# Tuning a minibinder against an integron-associated effector binding protein

The target is an integron-associated effector binding protein domain-containing protein from Fulvivirgaceae, or possibly one domain of it: MEKITVQTPIQLVAKQVKTFPAGIGETFDHLANVLPHSMSRAYYGISWMEGEDIIYYAAAQQQHSEEIDQFALEPWTIESGDYLSITVLNWRSKTDSIKDVFHDLMQDKRIDDTKPCVEWYVSDYKMLCMIKLRDQ

The starting design is a 92-residue minibinder: MSIKLEIDDNGRAKVYVESKPTKEEAEEIAKEAIDIILSKLDSGYRVKSWDLITIEGEDGDAEYHLHVIFESGDNFTSYNIPIVNPDSEEFQ

This is the structural model for those sequences.
């Protein structure tokens, strides 16, 4: 497990994957196809539970506030602070295990269980499963 | 510390270093990388913001990722730049 420090909130533009768990890849592809400079952006998955349902958003770093209206996207902010994380290497071959990684994170007493699950796709090879730590 | 900055045709950037940096060294590396990128952009660009995201392992080892946004009027571009040591697990 690693600690990630986010010093400044990260502004994202996001689109809900309404067909979750299907359609995740297609939604990230949509973001990459419509956003300018898409290959230089960081990409994220944001998810949480509403009752028994999982809500999932595919997201990319925002460059400009007008992108929300221009591309019919939703704003999202990754809060500053410390996060507990588990690194997943070679994640493209392990996508079915990501939920188990988040189950492991959720067992740690230090997490703030009111905060969403964050997936940070660092590269084609490396991603981080992250949950914000409680303020103490 | 000398750095090698690579930017591919898709605008993906990486900074390579010869040894794992301290946080202070990573901040200096980030500023150098920003200056190099700025020198390659059209003359109207300036730094809007940057941040250095730190990934710390339980053993105290740290990885650093630079996020920088450049602006020129209403035009924007950004880079997400890992600071990579070739001996790191990221190359395995």
């Amino acid at each position: 497990m690693e600690k990630i420090t986010v010093q400044t909130p990260i502004q994202l533009v996001a689109k809900q994957v309404k067909t979750f768990p299907a359609g995740i890849g297609e939604t990230f592809d949509h973001l990459a196809n419509v956003l300018p400079h898409s290959m230089s952006r960081a990409y994220y998955g944001i998810s949480w539970m509403e009752g028994e349902d999982i809500i999932y958003y595919a997201a990319a770093q925002q460059q400009h506030s007008e992108e929300i209206d221009q591309f019919a996207l939703e704003p999202w902010t990754i809060e500053s602070g410390d996060y507990l994380s588990i690194t997943v290497l070679n994640w493209r071959s392990k996508t079915d295990s990501i939920k188990d990684v988040f189950h492991d994170l959720m067992q740690d007493k230090r997490i703030d269980d009111t905060k969403p699950c964050v997936e940070w796709y660092v590269s084609d090879y490396k991603m981080l499963c992250m949950i914000k730590l409680r303020d103490q | 510390m000398s750095i090698k900055l690579e930017i591919d045709d898709n605008g993906r950037a990486k900074v390579y270093v010869e040894s794992k940096p301290t946080k202070e060294e990573a901040e200096e590396i980030a500023k150098e990388a920003i200056d190099i990128i700025l020198s390659k952009l059209d003359s109207g660009y300036r730094v809007k913001s940057w941040d250095l995201i730190t990934i710390e392992g339980e053993d105290g080892d740290a990885e650093y990722h630079l996020h920088v946004i450049f602006e020129s009027g209403d035009n924007f571009t950004s880079y997400n730049i890992p600071i990579v040591n070739p001996d790191s697990e990221e190359f395995q």

The site includes the target's N-terminal strand around K3 and T5, a hydrophobic patch around I4 and W120, the charged D124 and K126, and the stretches H37 to A42 and Q61 to H64. Binder strand 3 pairs with that N-terminal strand, backbone to backbone, while binder strand 5 lies against target H37, S40 and Q63.

All structures here are generated models, and the binding effects are predicted from their interfaces, not measured. Each candidate adds mutations to the current lead, the best binder design so far, and is compared with it.

## K48N and T77Y

Binder K48 grazes target Q63, and binder T77 rests against target H37. What happens when they become asparagine and tyrosine?

The candidate is a poorer predicted binder, so the starting design stays. N48 has no stable partner, while Y77 still meets H37. Binder H67 loses target Q61, and binder N80 loses its hydrogen bond to the target's S40 backbone. These indirect losses may matter, but neither mutation can be singled out.

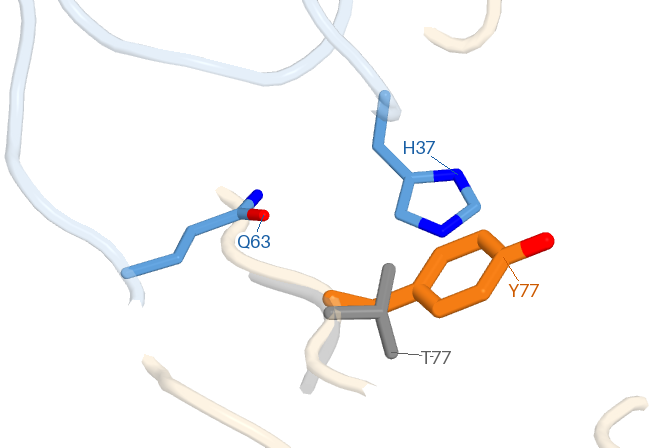
T77Y is shown with the old side chain in gray, the new one in orange, and target H37 and Q63 in blue. These views use one predicted model apiece and draw its polar contacts as dashes; the text counts only contacts that most of the models share.

## N75E

N75, on binder strand 5, has no lasting contact with the target. Can a negative charge there make a difference?

Predicted binding is stronger, and N75E is carried forward. E75 has no steady partner either. Binder T77 gains a hydrogen bond to target H37, while binder N80 loses those to target S40 and Q61. The contacts do not explain the gain.

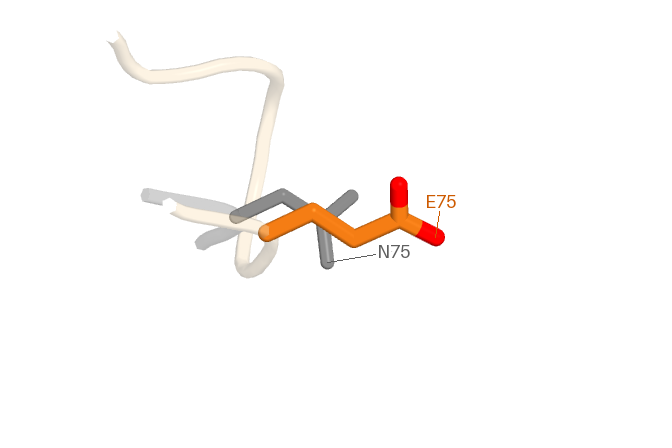
N75E is shown with no target residue near enough to draw.

## E56L

On strand 3, binder E56 holds target K3 through both a backbone hydrogen bond and a salt bridge. How does leucine fare in its place?

It brings a large predicted loss and is dropped. L56 keeps the backbone pairing but cannot form the salt bridge, the likely cause of the loss. The hydrogen bond from binder T77 to target H37 also disappears.

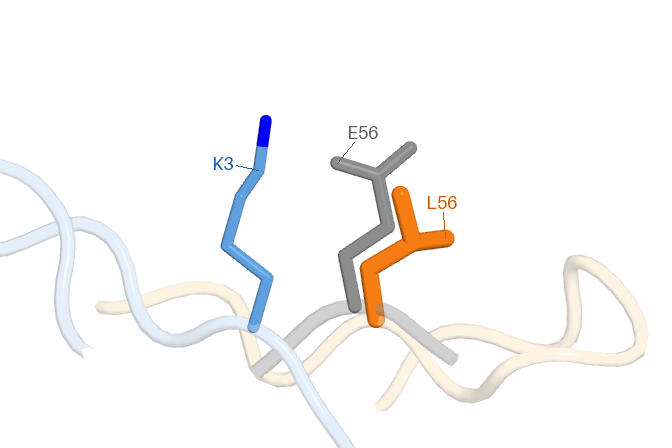
E56L is shown beside target K3.

## K23R and E56D

Binder K23, in helix 1, brushes target Q7, and binder E56 pairs with target K3. What if both change but keep their charges, as arginine and aspartate?

The calculation strongly disfavors the pair, and the current lead stands. R23 still only brushes Q7. D56 keeps the backbone bond but loses the salt bridge, suggesting that aspartate is too short. Binder D51 gains contact with target Q7, while hydrogen bonds to target H37 and Q63 vanish, so the bridge may be only part of the story.

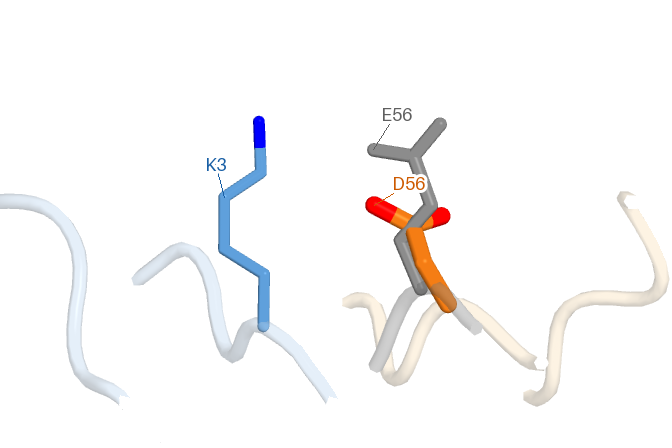
E56D is shown with target K3.

## T54I and E90D

Binder T54 pairs its backbone with target T5, while E90, in a binder loop, skims target V122, S123 and K126. What do isoleucine at 54 and aspartate at 90 do?

Together they give a predicted gain, and both join the current lead. I54 preserves the strand pairing, and D90 forms a salt bridge with K126. Binder K23 gains a hydrogen bond to target Q7, though binder T77 loses its bond to target H37. Isoleucine's branched side chain suits a strand, and the new charge pair plausibly helps, but their contributions cannot be separated.

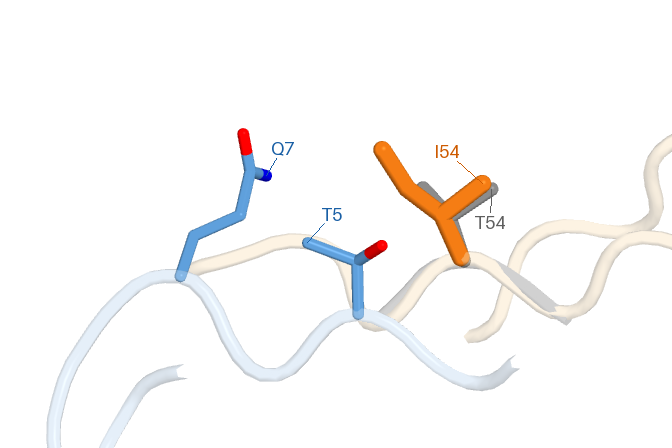
T54I is shown alongside target T5 and Q7.

## I55F

I55, on binder strand 3, nestles against target E2, I4 and W120. How does this patch respond to phenylalanine?

Predicted binding is much weaker, so isoleucine stays. The model cannot place this candidate reliably, leaving no new contacts to interpret. Perhaps the ring is too bulky to fit while the strands remain paired.

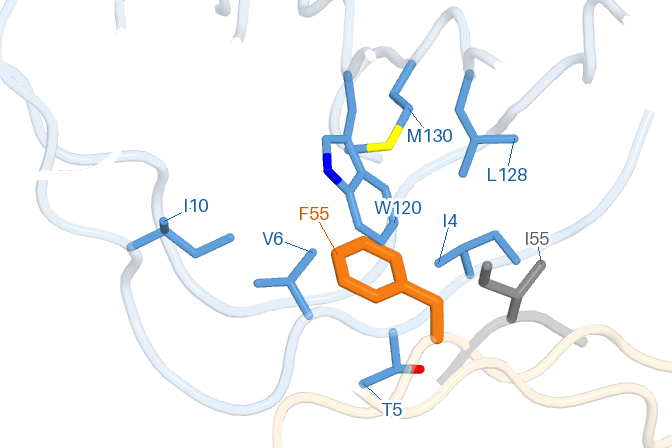
I55F is shown among target residues including I4, I10, W120 and L128.

## K48S

In the current lead, binder K48 donates a hydrogen bond to the backbone of target Q63. Does shortening it to serine matter?

Predicted binding is about the same, and the current lead keeps lysine. S48 has no steady contact, and binder K23 loses its bond to target Q7, while binder D51 settles against Q7. The lysine's bond to Q63 appears dispensable.

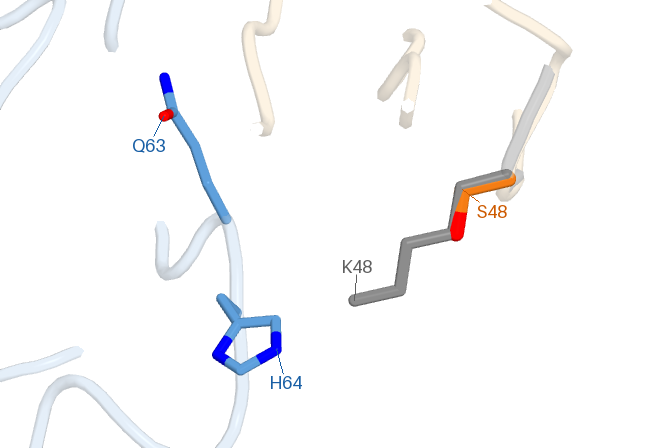
K48S is shown near target Q63 and H64.

## R12M and G57N

Binder R12, on strand 2, forms a salt bridge with target D124, and binder G57 lightly touches target E2. What follows from methionine at 12 and asparagine at 57?

The combination is expected to hurt and is set aside. M12 only grazes target M39, and N57 makes glancing contact with target M1 and E2. Losing the salt bridge for so little return is a plausible cause, although G57N may contribute.

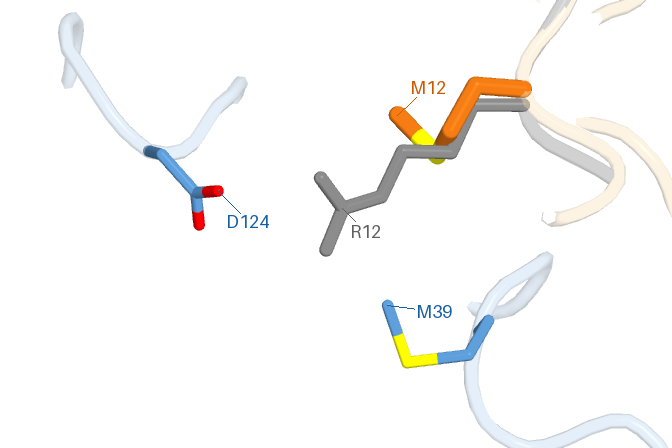
R12M is shown with target M39 and D124.

## K48R and I54L

Binder K48 bonds to the backbone of target Q63, and binder I54 pairs with target T5. How do their close relatives, arginine and leucine, compare?

This candidate is a far poorer predicted binder, and neither mutation is kept. No dependable bound arrangement emerges. Threonine and isoleucine both branch at the beta carbon and leucine does not, so position 54 may prefer that strand-friendly shape. K48R could also be responsible.

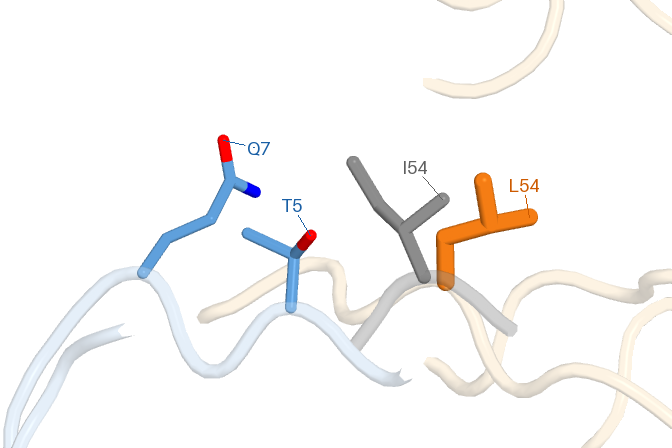
I54L is shown near target T5 and Q7, with the variant laid onto the earlier design's pose.

## Y79R

Y79, on binder strand 5, has only marginal contact with target S40. What does arginine do here?

The predicted loss is large, and tyrosine remains. R79 merely skims target Q63. Some packing appears elsewhere, but binder K23, K48 and F76 lose hydrogen bonds to target Q7, Q63 and H37, respectively. Such scattered changes suggest that tyrosine supports the binder's own shape.

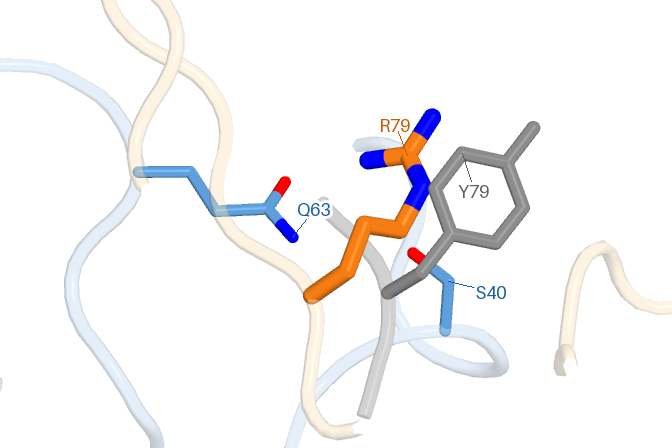
Y79R is shown with target S40 and Q63.

## N80F

In the current lead's model, binder N80 touches target A42 and again forms hydrogen bonds with target Q61 and the S40 backbone. How does phenylalanine fare on this part of strand 5?

It is strongly disfavored by the calculation and is discarded. F80 lies against target A42 and W120, but its side chain cannot make those hydrogen bonds. The added hydrophobic contact apparently does not replace a compact polar fit.

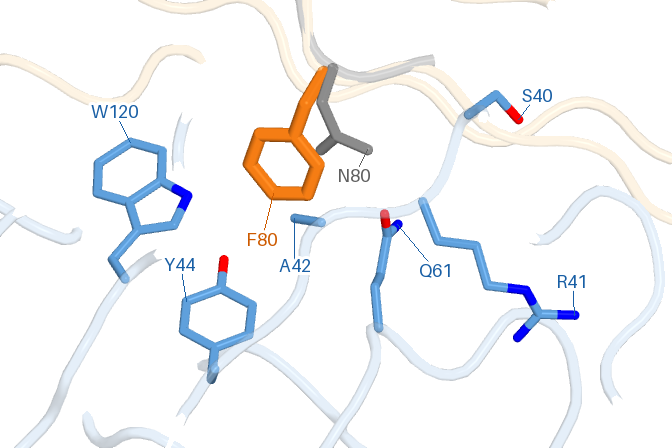
N80F is shown among target residues including S40, A42, Q61 and W120.

## N80D and E89Q

Binder N80 contacts target S40, A42 and Q61, while binder loop residue E89 just reaches target L89. What if the amide becomes an acid and the acid an amide?

Predicted binding is far weaker, leaving the current lead in place. D80 touches A42 and hydrogen-bonds to target W120 instead of S40 and Q61, and Q89 rests on L89. Binder R12 trades its salt bridge with target D124 for a bond to the target's R41 backbone. Like phenylalanine, aspartate lacks asparagine's side-chain hydrogen bond donor, which could explain both results, though E89Q is not tested alone.

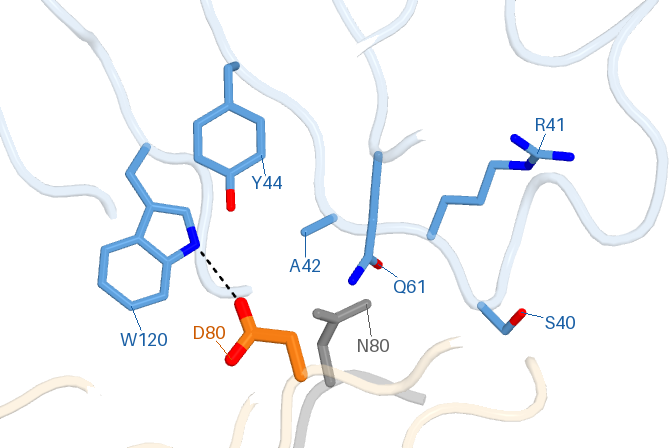
N80D is shown with nearby target residues including S40, R41, Q61 and W120.

## E56L with I54 and D90 in place

Binder E56 still makes its backbone bond and salt bridge with target K3. How does leucine fare now that the current lead carries T54I and E90D?

Again the result is a much poorer predicted binder, and glutamate stays. The backbone bond survives and binder E58 gains contact with target M1, but the salt bridge goes, as does binder K23's bond to target Q7. Every replacement tried at 56 loses that bridge, suggesting that both charge and reach matter.

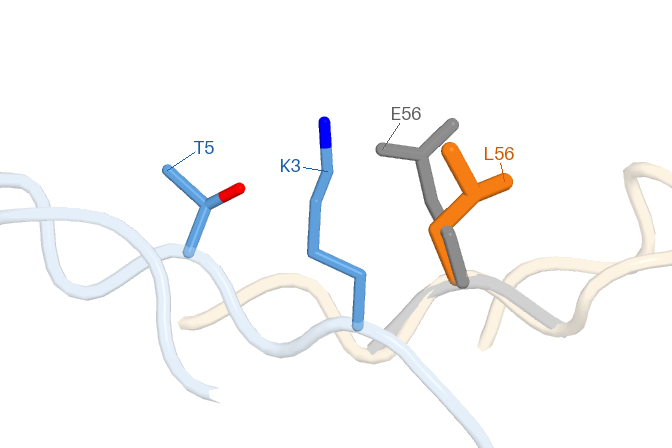
E56L is shown beside target K3 and T5.

## D51K and L52F

On strand 3, binder D51 hydrogen-bonds to target Q7 and T8, and the backbone of binder L52 also bonds to Q7. What comes of lysine at 51 and phenylalanine at 52?

The pair is expected to hurt greatly and is not adopted. The binder's placement is too uncertain to read contacts from. Lysine cannot accept hydrogen bonds as aspartate does, which may be the cause, but the bulk of F52 cannot be ruled out.

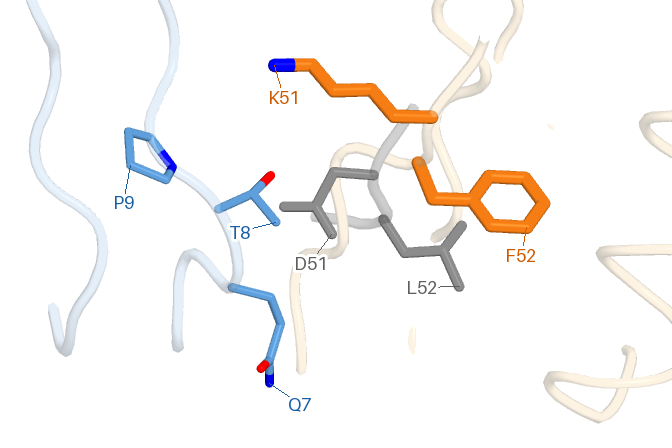
D51K and L52F are shown with target Q7, T8 and P9.

## N10Y

N10, in a binder loop, leans on target M39. What changes with tyrosine there?

The candidate is a better predicted binder and becomes the current lead. Y10 meets the same methionine, with no contacts gained or lost elsewhere. Aromatic rings often sit well against methionine, so a broader nonpolar contact is the likely benefit.

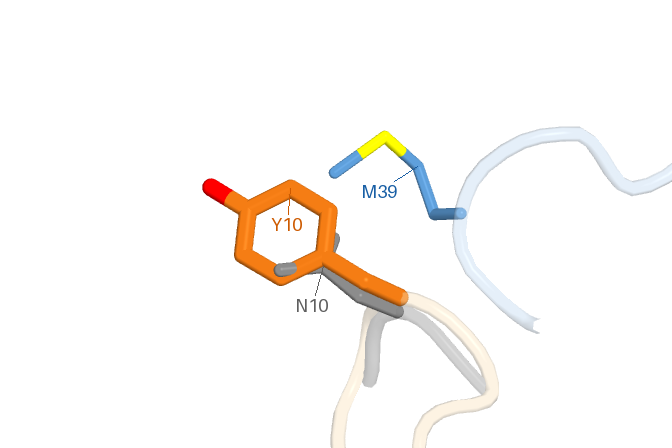
N10Y is shown next to target M39.

## D51P

Binder D51 hydrogen-bonds to target Q7 and T8, including the T8 backbone. How does proline compare?

It produces a large predicted loss, so aspartate is retained. P51 touches T8 without those bonds. Binder K23 and L52 lose their bonds to Q7, although binder I53 gains contact with target I10. Proline probably dismantles this polar network and may also distort the strand.

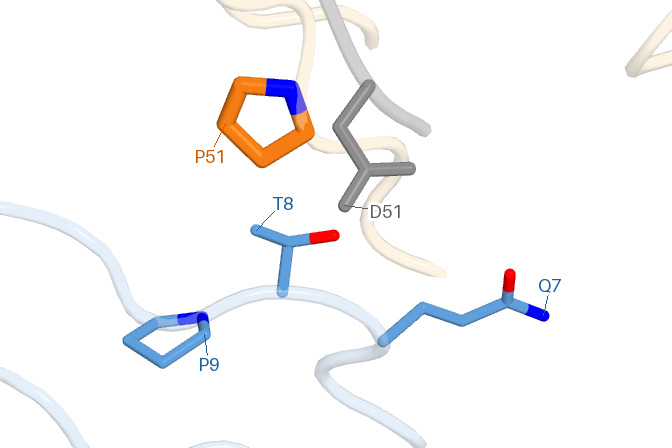
D51P is shown near target Q7, T8 and P9.

## The design and its interface

The best design overall carries N10Y, T54I, N75E and E90D: MSIKLEIDDYGRAKVYVESKPTKEEAEEIAKEAIDIILSKLDSGYRVKSWDLIIIEGEDGDAEYHLHVIFESGDEFTSYNIPIVNPDSEDFQ

It is a far better predicted binder than the starting design, and its interface is modelled with confidence.

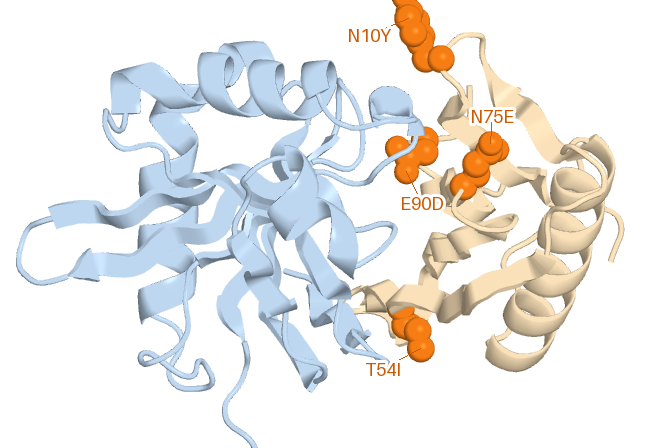
The whole complex is shown with the target in pale blue, the binder in pale orange, and side chains that differ from the start as orange spheres.

The predictions favor a binder whose strand 3 pairs with the target's N-terminal strand and presents well-matched side chains. These are aspartate at 51 for target Q7 and T8, isoleucine at 55 for target I4 and W120, glutamate at 56 to reach target K3, and probably a beta-branched residue at 54. Binder I53 and H65 also cover W120, and binder F76 and S78 engage target Q63, though none of these binder positions is varied.

Around that core, the calculation favors tyrosine at binder position 10 against target M39, tyrosine at 79 and a small neutral amide at 80. The preferred design also pairs binder R12 with target D124, and binder E63 and D90 with target K126. It carries glutamate at 75, a predicted gain without a direct contact.

The predictions argue against phenylalanine at binder positions 55 and 80, proline at 51, arginine at 79, and mutations that give up the salt bridges to target K3 or D124.